# Reading a minibinder interface on gamma-crystallin B

The target is gamma-crystallin B: MGKITFYEDRAFQGRSYECTTDCPNLQPYFSRCNSIRVESGCWMIYERPNYQGHQYFLRRGEYPDYQQWMGLSDSIRSCCLIPPHSGAYRMKIYDRDELRGQMSELTDDCISVQDRFHLTEIHSLNVLEGSWILYEMPNYRGRQYLLRPGEYRRFLDWGAPNAKVGSLRRVMDLY

The starting minibinder is: SAERERRLRQLQREYMRVEREVEAYRARMGAKGRPLNPEELRIARSYKARLNDLEDQIHALLAQ

This is the structural model for those sequences.
């Protein structure tokens, strides 16, 4: 179980709603979200219901306004708890669809896919151990996508509109 | 097909153009050091609606 609290107003003010597990539709509980407190677990929050739209990775901490999670608006409509993971992290990235072409393996965070692997695009990937966050740009910037263990045979499979990937990092629950 | 590939690339180029505008807008709004006012927030939501629409079209085309 995790613990995340959504607040309608900045600085943890106003109406609040707490989740301890996945919520596919937050619309019944508040109309805007301007601050968030994550007490436990790692979370993915989504601008649309049913885990759709722009998504943002939150680890334990306080986010006194939506710019703190790199958002541009106060619209959050679903969230999910990322399963905790201990032990090794492993994933493989591929420069062609269907887990084909040149393969590279990651076991640690990658701040720049371009610098490490000389790639600006990743067309398929296989997450073997742990969950990861995929970022469109280097330095953990741009659009974000949660990668759970499993195969992603095209960029559509992680929800992206293209194959641009700049950085990747592990979902670690740091206490 | 060649036609589907051309439409996909066109949508992706438009998506990238709008995304760059959104990032520029984010930077300008962040520099103010205050919350977005109602008009600024409406503009932000309009940008997001446009990105959502383009993304939906790209995903629909890829699902063919």

Every structure and binding outcome here is predicted by computation, and none has been measured.

## 1. Position 45

Q: What's the verdict on R to H at position 45 of the starting binder, our first template?

A: Neutral, with predicted binding about unchanged. R45, on the second helix, forms a salt bridge with target D74, while histidine only grazes target S73 and D74. The bridge seems dispensable, but only an improved design replaces the template, so R45 stays.

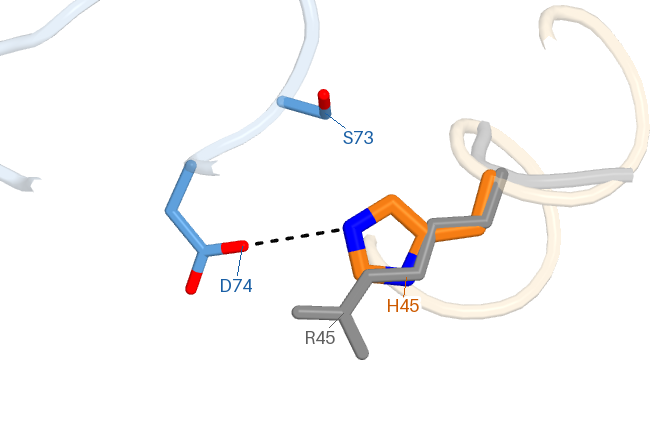
R to H at position 45, with the old side chain in gray, the new one in orange and target S73 and D74 in blue. Only one of the repeated predictions is pictured each time, with dashes for its possible hydrogen bonds; the description keeps to bonds found in a majority of the models.

## 2. Positions 48 and 59

Q: Are K to A at position 48 and H to L at position 59 together enhancing, neutral or detrimental?

A: Detrimental to predicted affinity. On the second helix, K48 pairs with target E47 and hydrogen-bonds to target Y56, while H59 hydrogen-bonds to the target backbone at G159 and A160. Neither new side chain can make such bonds. The design has no reliable placement on the target, and either replacement could be responsible.

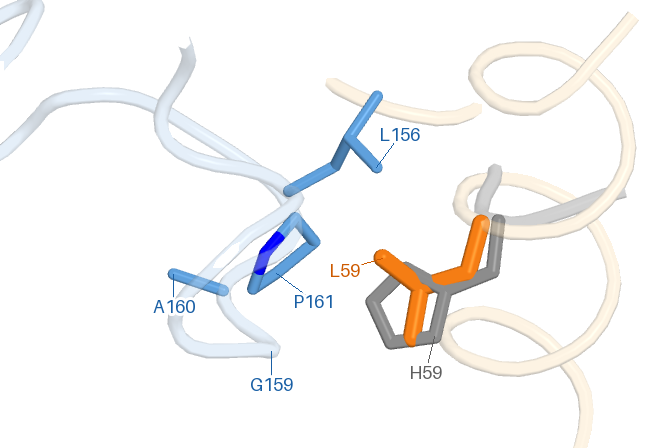
H to L at position 59, with target L156, G159, A160 and P161.

## 3. Position 59

Q: Which binds more strongly, the template or a design with H to S at position 59?

A: The template, by a wide predicted margin. Serine is polar but probably too short to reach the target backbone or lean on target L156 as histidine does. Its own contacts are uncertain.

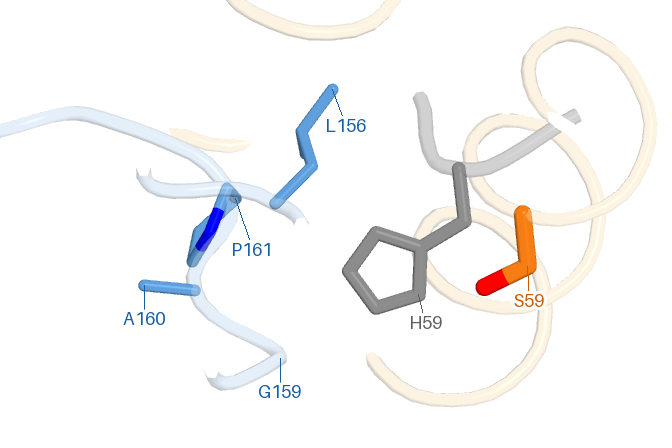
H to S at position 59, with target L156, G159, A160 and P161.

## 4. Position 44

Q: How does A to Y at position 44 compare with the template?

A: It is expected to underperform badly. A44, on the second helix, rests against target L72. No convincing arrangement emerges with tyrosine, perhaps because a ring cannot fit where a methyl group sits.

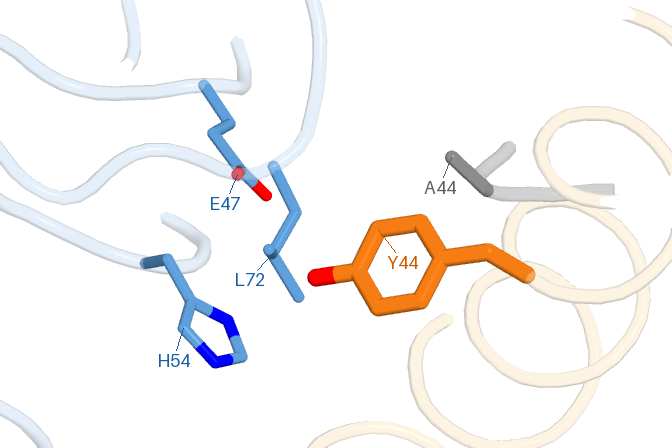
A to Y at position 44, with target E47, H54 and L72.

## 5. Position 19

Q: What's the verdict on E to K at position 19?

A: Unfavourable, with far weaker predicted binding. E19, on the first helix, lies near target E136, so reversing its charge might seem to turn repulsion into attraction. But target R143 is also nearby and could repel lysine. The modelled complex is too uncertain to confirm this.

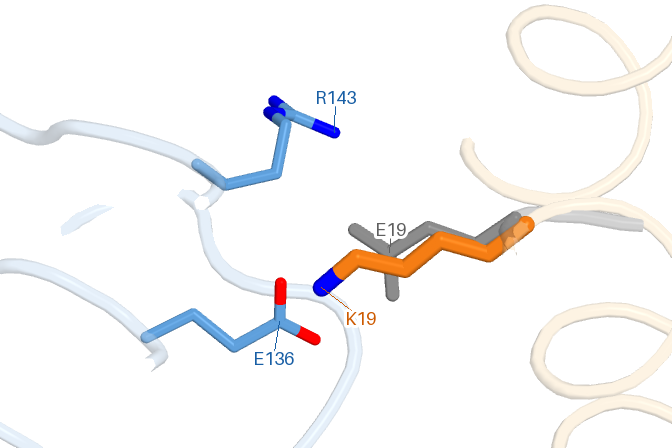
E to K at position 19, overlaid on the template's pose, with target E136 and R143.

## 6. Positions 29 and 48

Q: Do M to Q at position 29 and K to D at position 48 enhance affinity, preserve it or reduce it?

A: They reduce predicted affinity. M29, on the first helix, only brushes target Q67, whereas K48 has a salt bridge with target E47. Aspartate would set acid against acid, a plausible cause, though the replacements are not separated and the new geometry is unclear.

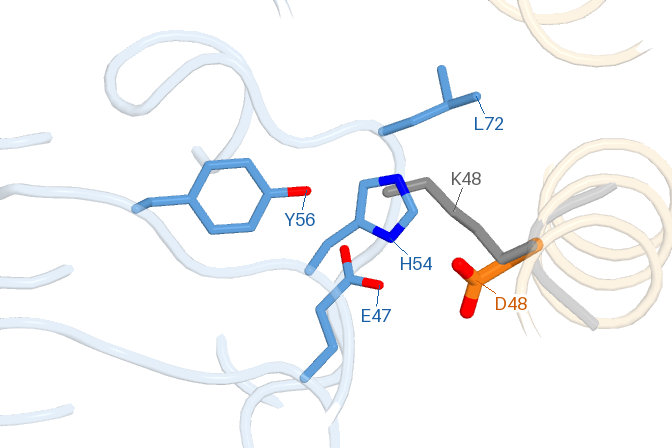
K to D at position 48, overlaid on the template's pose, with target E47, H54, Y56 and L72.

## 7. Position 19

Q: Which ranks higher, E to D at position 19 or the template?

A: The template is predicted to bind more strongly. Aspartate keeps the negative charge on a shorter arm, so it may leave the mismatch with target E136 unresolved. Without a dependable structure, the further loss is unexplained.

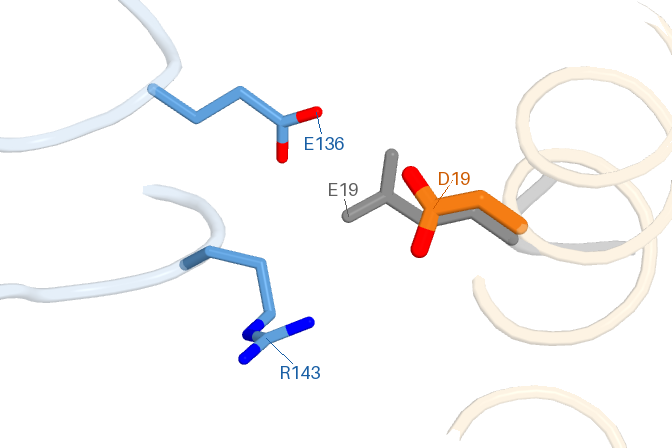
E to D at position 19, with target E136 and R143.

## 8. Position 59

Q: How does H to I at position 59 affect the binder?

A: It is predicted to underperform the template, and its placement is unsettled. Isoleucine offers bulk but cannot reproduce histidine's hydrogen bonds to target G159 and A160. Alongside serine, this suggests that both size and polarity matter here.

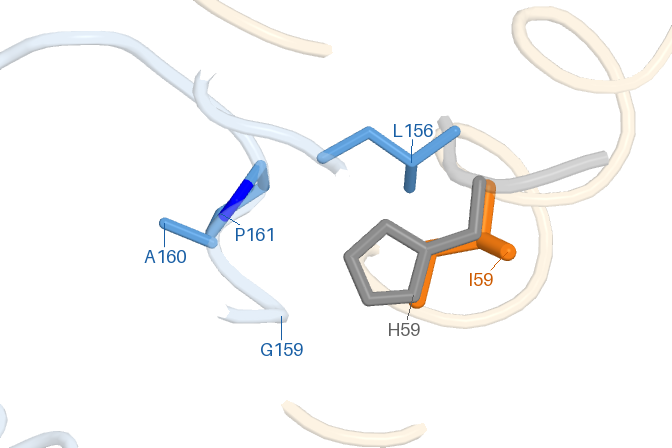
H to I at position 59, with target L156, G159, A160 and P161.

## 9. Positions 19 and 44

Q: What's the call on E to H at position 19 with A to V at position 44?

A: Strongly unfavourable for computed binding. Histidine removes the negative charge near target E136, while branched valine may crowd target L72. The prediction offers no trustworthy contacts, and neither replacement can be singled out.

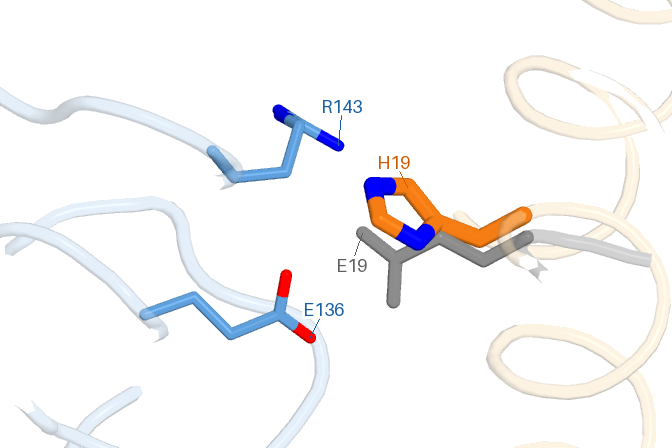
E to H at position 19, overlaid on the template's pose, with target E136 and R143.

## 10. Position 56

Q: Is D to E at position 56 enhancing, neutral or detrimental?

A: Highly detrimental in the prediction. D56, on the second helix, forms a salt bridge with target R48. Glutamate keeps the charge but adds a carbon, so spacing may matter, although no firm structure explains so large a loss.

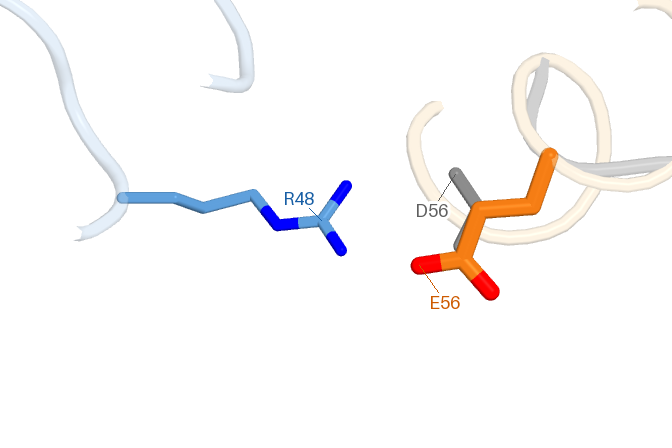
D to E at position 56, overlaid on the template's pose, with target R48.

## 11. Position 22

Q: How does V to W at position 22 rank against the template?

A: The template's predicted binding is much stronger. V22, on the first helix, sits at the edge of contact with target L72. Tryptophan probably overfills that space, and the design finds no clear seat on the target.

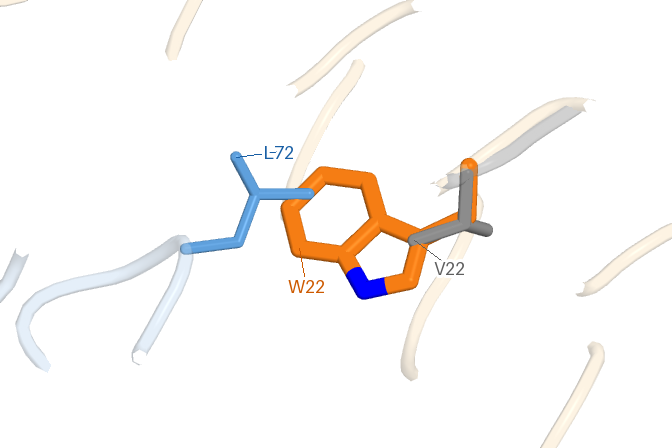
V to W at position 22, overlaid on the template's pose, with target L72.

## 12. Positions 23 and 51

Q: How does the binder fare with E to Y at position 23 and L to I at position 51?

A: It is expected to outperform the template. E23, on the first helix, has no consistent partner, but tyrosine lies against target M137 and G142 and hydrogen-bonds to the backbone of target R143. On the second helix, isoleucine loses most of leucine's contact with target H54. Elsewhere, binder V22 and R26 settle against target L72 and M70, respectively.

Tyrosine looks the likelier contributor, but neither replacement is tested alone. Both enter the new template.

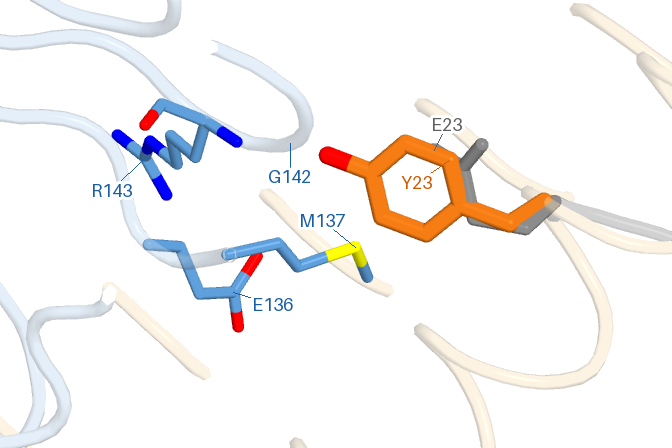
E to Y at position 23, with target E136, M137, G142 and R143.

## 13. Position 19

Q: What's the verdict on E to M at position 19?

A: Very favourable: predicted binding improves greatly. Methionine removes the like-charge pairing with target E136 and nestles against target G142 and R143. Binder Y15 switches its hydrogen bond from target R143 to E136, while binder Y23 loses its bond to the R143 backbone.

Given the lysine, aspartate and histidine designs on the earlier template, this spot seems to suit a flexible, nonpolar chain. M19 joins the template.

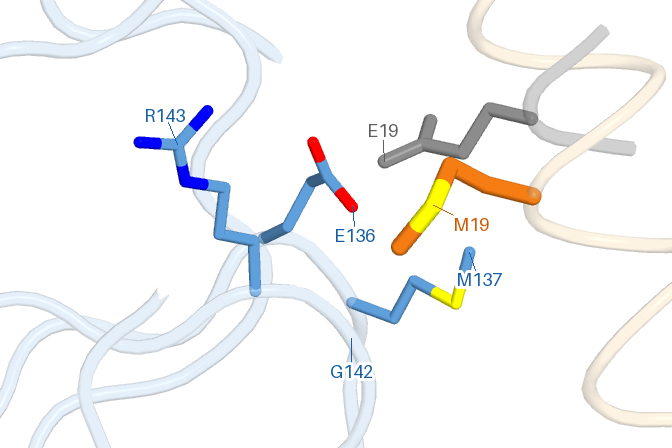
E to M at position 19, with target E136, M137, G142 and R143.

## 14. Position 26

Q: Would you class R to H at position 26 as enhancing, neutral or detrimental?

A: Neutral for predicted affinity. R26, on the first helix, hydrogen-bonds to the target backbone at Q67 and M70. Histidine instead rests on target Y66, which may compensate. The template keeps arginine.

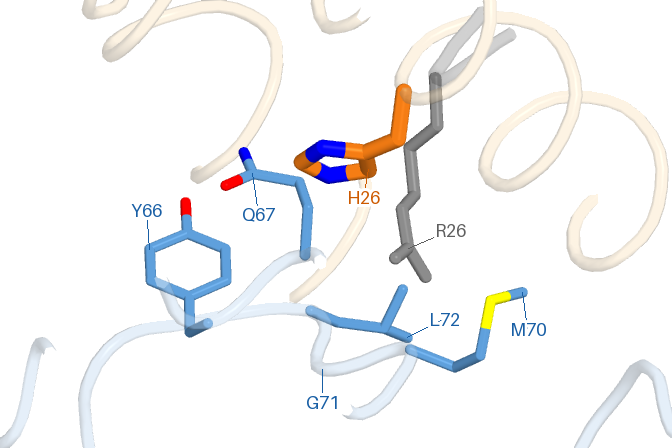
R to H at position 26, with target Y66, Q67, M70, G71 and L72.

## 15. Position 23

Q: Which binds more strongly, Y to D at position 23 or the template?

A: Neither; they look equivalent in the prediction. Aspartate gives up tyrosine's contacts with target M70 and G142, keeps target M137 and adds a salt bridge with target R141. Charge pairing apparently can stand in for the ring's packing. The template retains Y23.

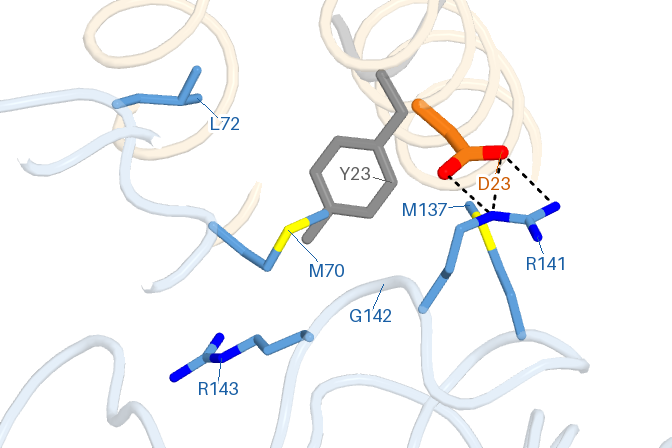
Y to D at position 23, with target M70, M137, R141 and G142 among the residues shown.

## 16. Position 41

Q: How does L to E at position 41 compare with the template?

A: It is predicted to do better. L41, on the second helix, scarcely reaches target Y66, whereas glutamate forms a salt bridge with target R10. In the binder's loop, L36 gains a backbone hydrogen bond to that arginine and contacts with target Y66 and Q67. The new charge pair may help seat the loop, and E41 is carried forward.

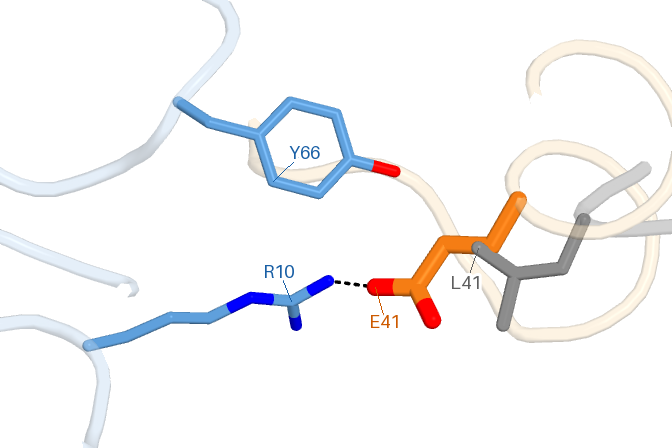
L to E at position 41, with target R10 and Y66.

## 17. Positions 34 and 62

Q: What's the verdict on R to Y at position 34 with L to Q at position 62?

A: Unfavourable, with weaker modelled binding. In the loop, position 34 trades a backbone hydrogen bond with target Q67 for packing against it. Near the second helix's end, position 62 trades hydrophobic contact with target F155 and L156 for a hydrogen bond to the backbone of target P161. Binder L36 and A44 also lose contacts. Either trade could underlie the loss, and neither is kept.

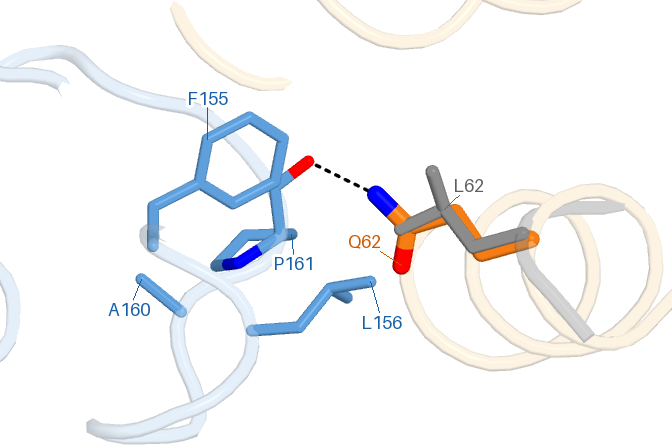
L to Q at position 62, with target F155, L156, A160 and P161.

## 18. Position 58

Q: Is I to A at position 58 enhancing, neutral or detrimental?

A: Severely detrimental to predicted affinity. I58, on the second helix, presses against target P161, which alanine hardly reaches. Binder L62 picks up contact with that proline, but this apparently cannot replace the missing hydrophobic bulk. I58 stays.

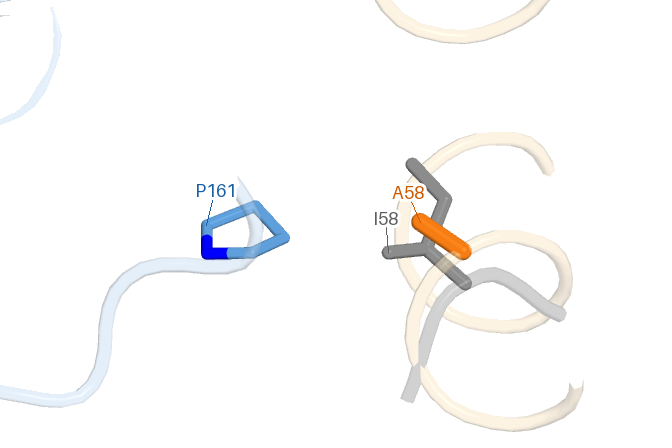
I to A at position 58, with target P161.

## What this target wants from a binder

The best design overall is design 16: SAERERRLRQLQREYMRVMREVYAYRARMGAKGRPLNPEEERIARSYKARINDLEDQIHALLAQ

It carries E to M at position 19, E to Y at position 23, L to E at position 41 and L to I at position 51. Its interface is modelled with confidence, and its predicted binding is far better than the starting binder's.

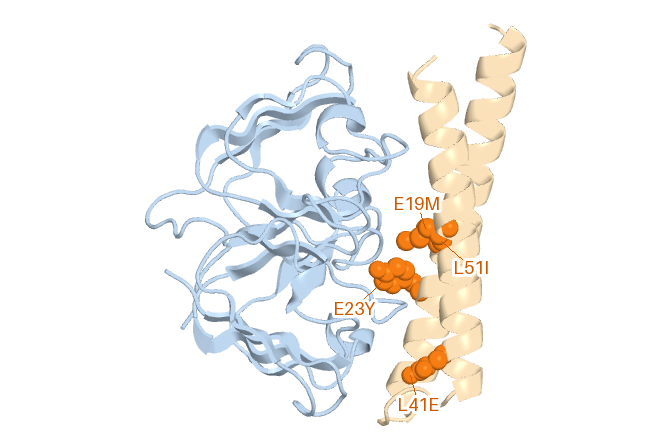
The whole final complex, with the target in pale blue, the binder in pale orange and side chains that differ from the start as orange spheres.

On the binder's first helix, the predictions favor flexible, nonpolar methionine at position 19, against target G142 and R143. Position 23 can use tyrosine for packing or aspartate to pair with target R141. On the second helix, they favor glutamate at 41 for target R10, aspartate at 56 and probably lysine at 48 for target E47. Around target P161, they favor hydrophobic bulk at binder position 58 and histidine at 59, probably with leucine at 62 to cover target F155 and L156. Binder positions 26 and 45 each tolerate histidine.

The predictions argue against charge at position 19, large rings at positions 22 and 44 beside target L72, a longer acid at 56, a small side chain at 58, and serine or aliphatic residues at 59.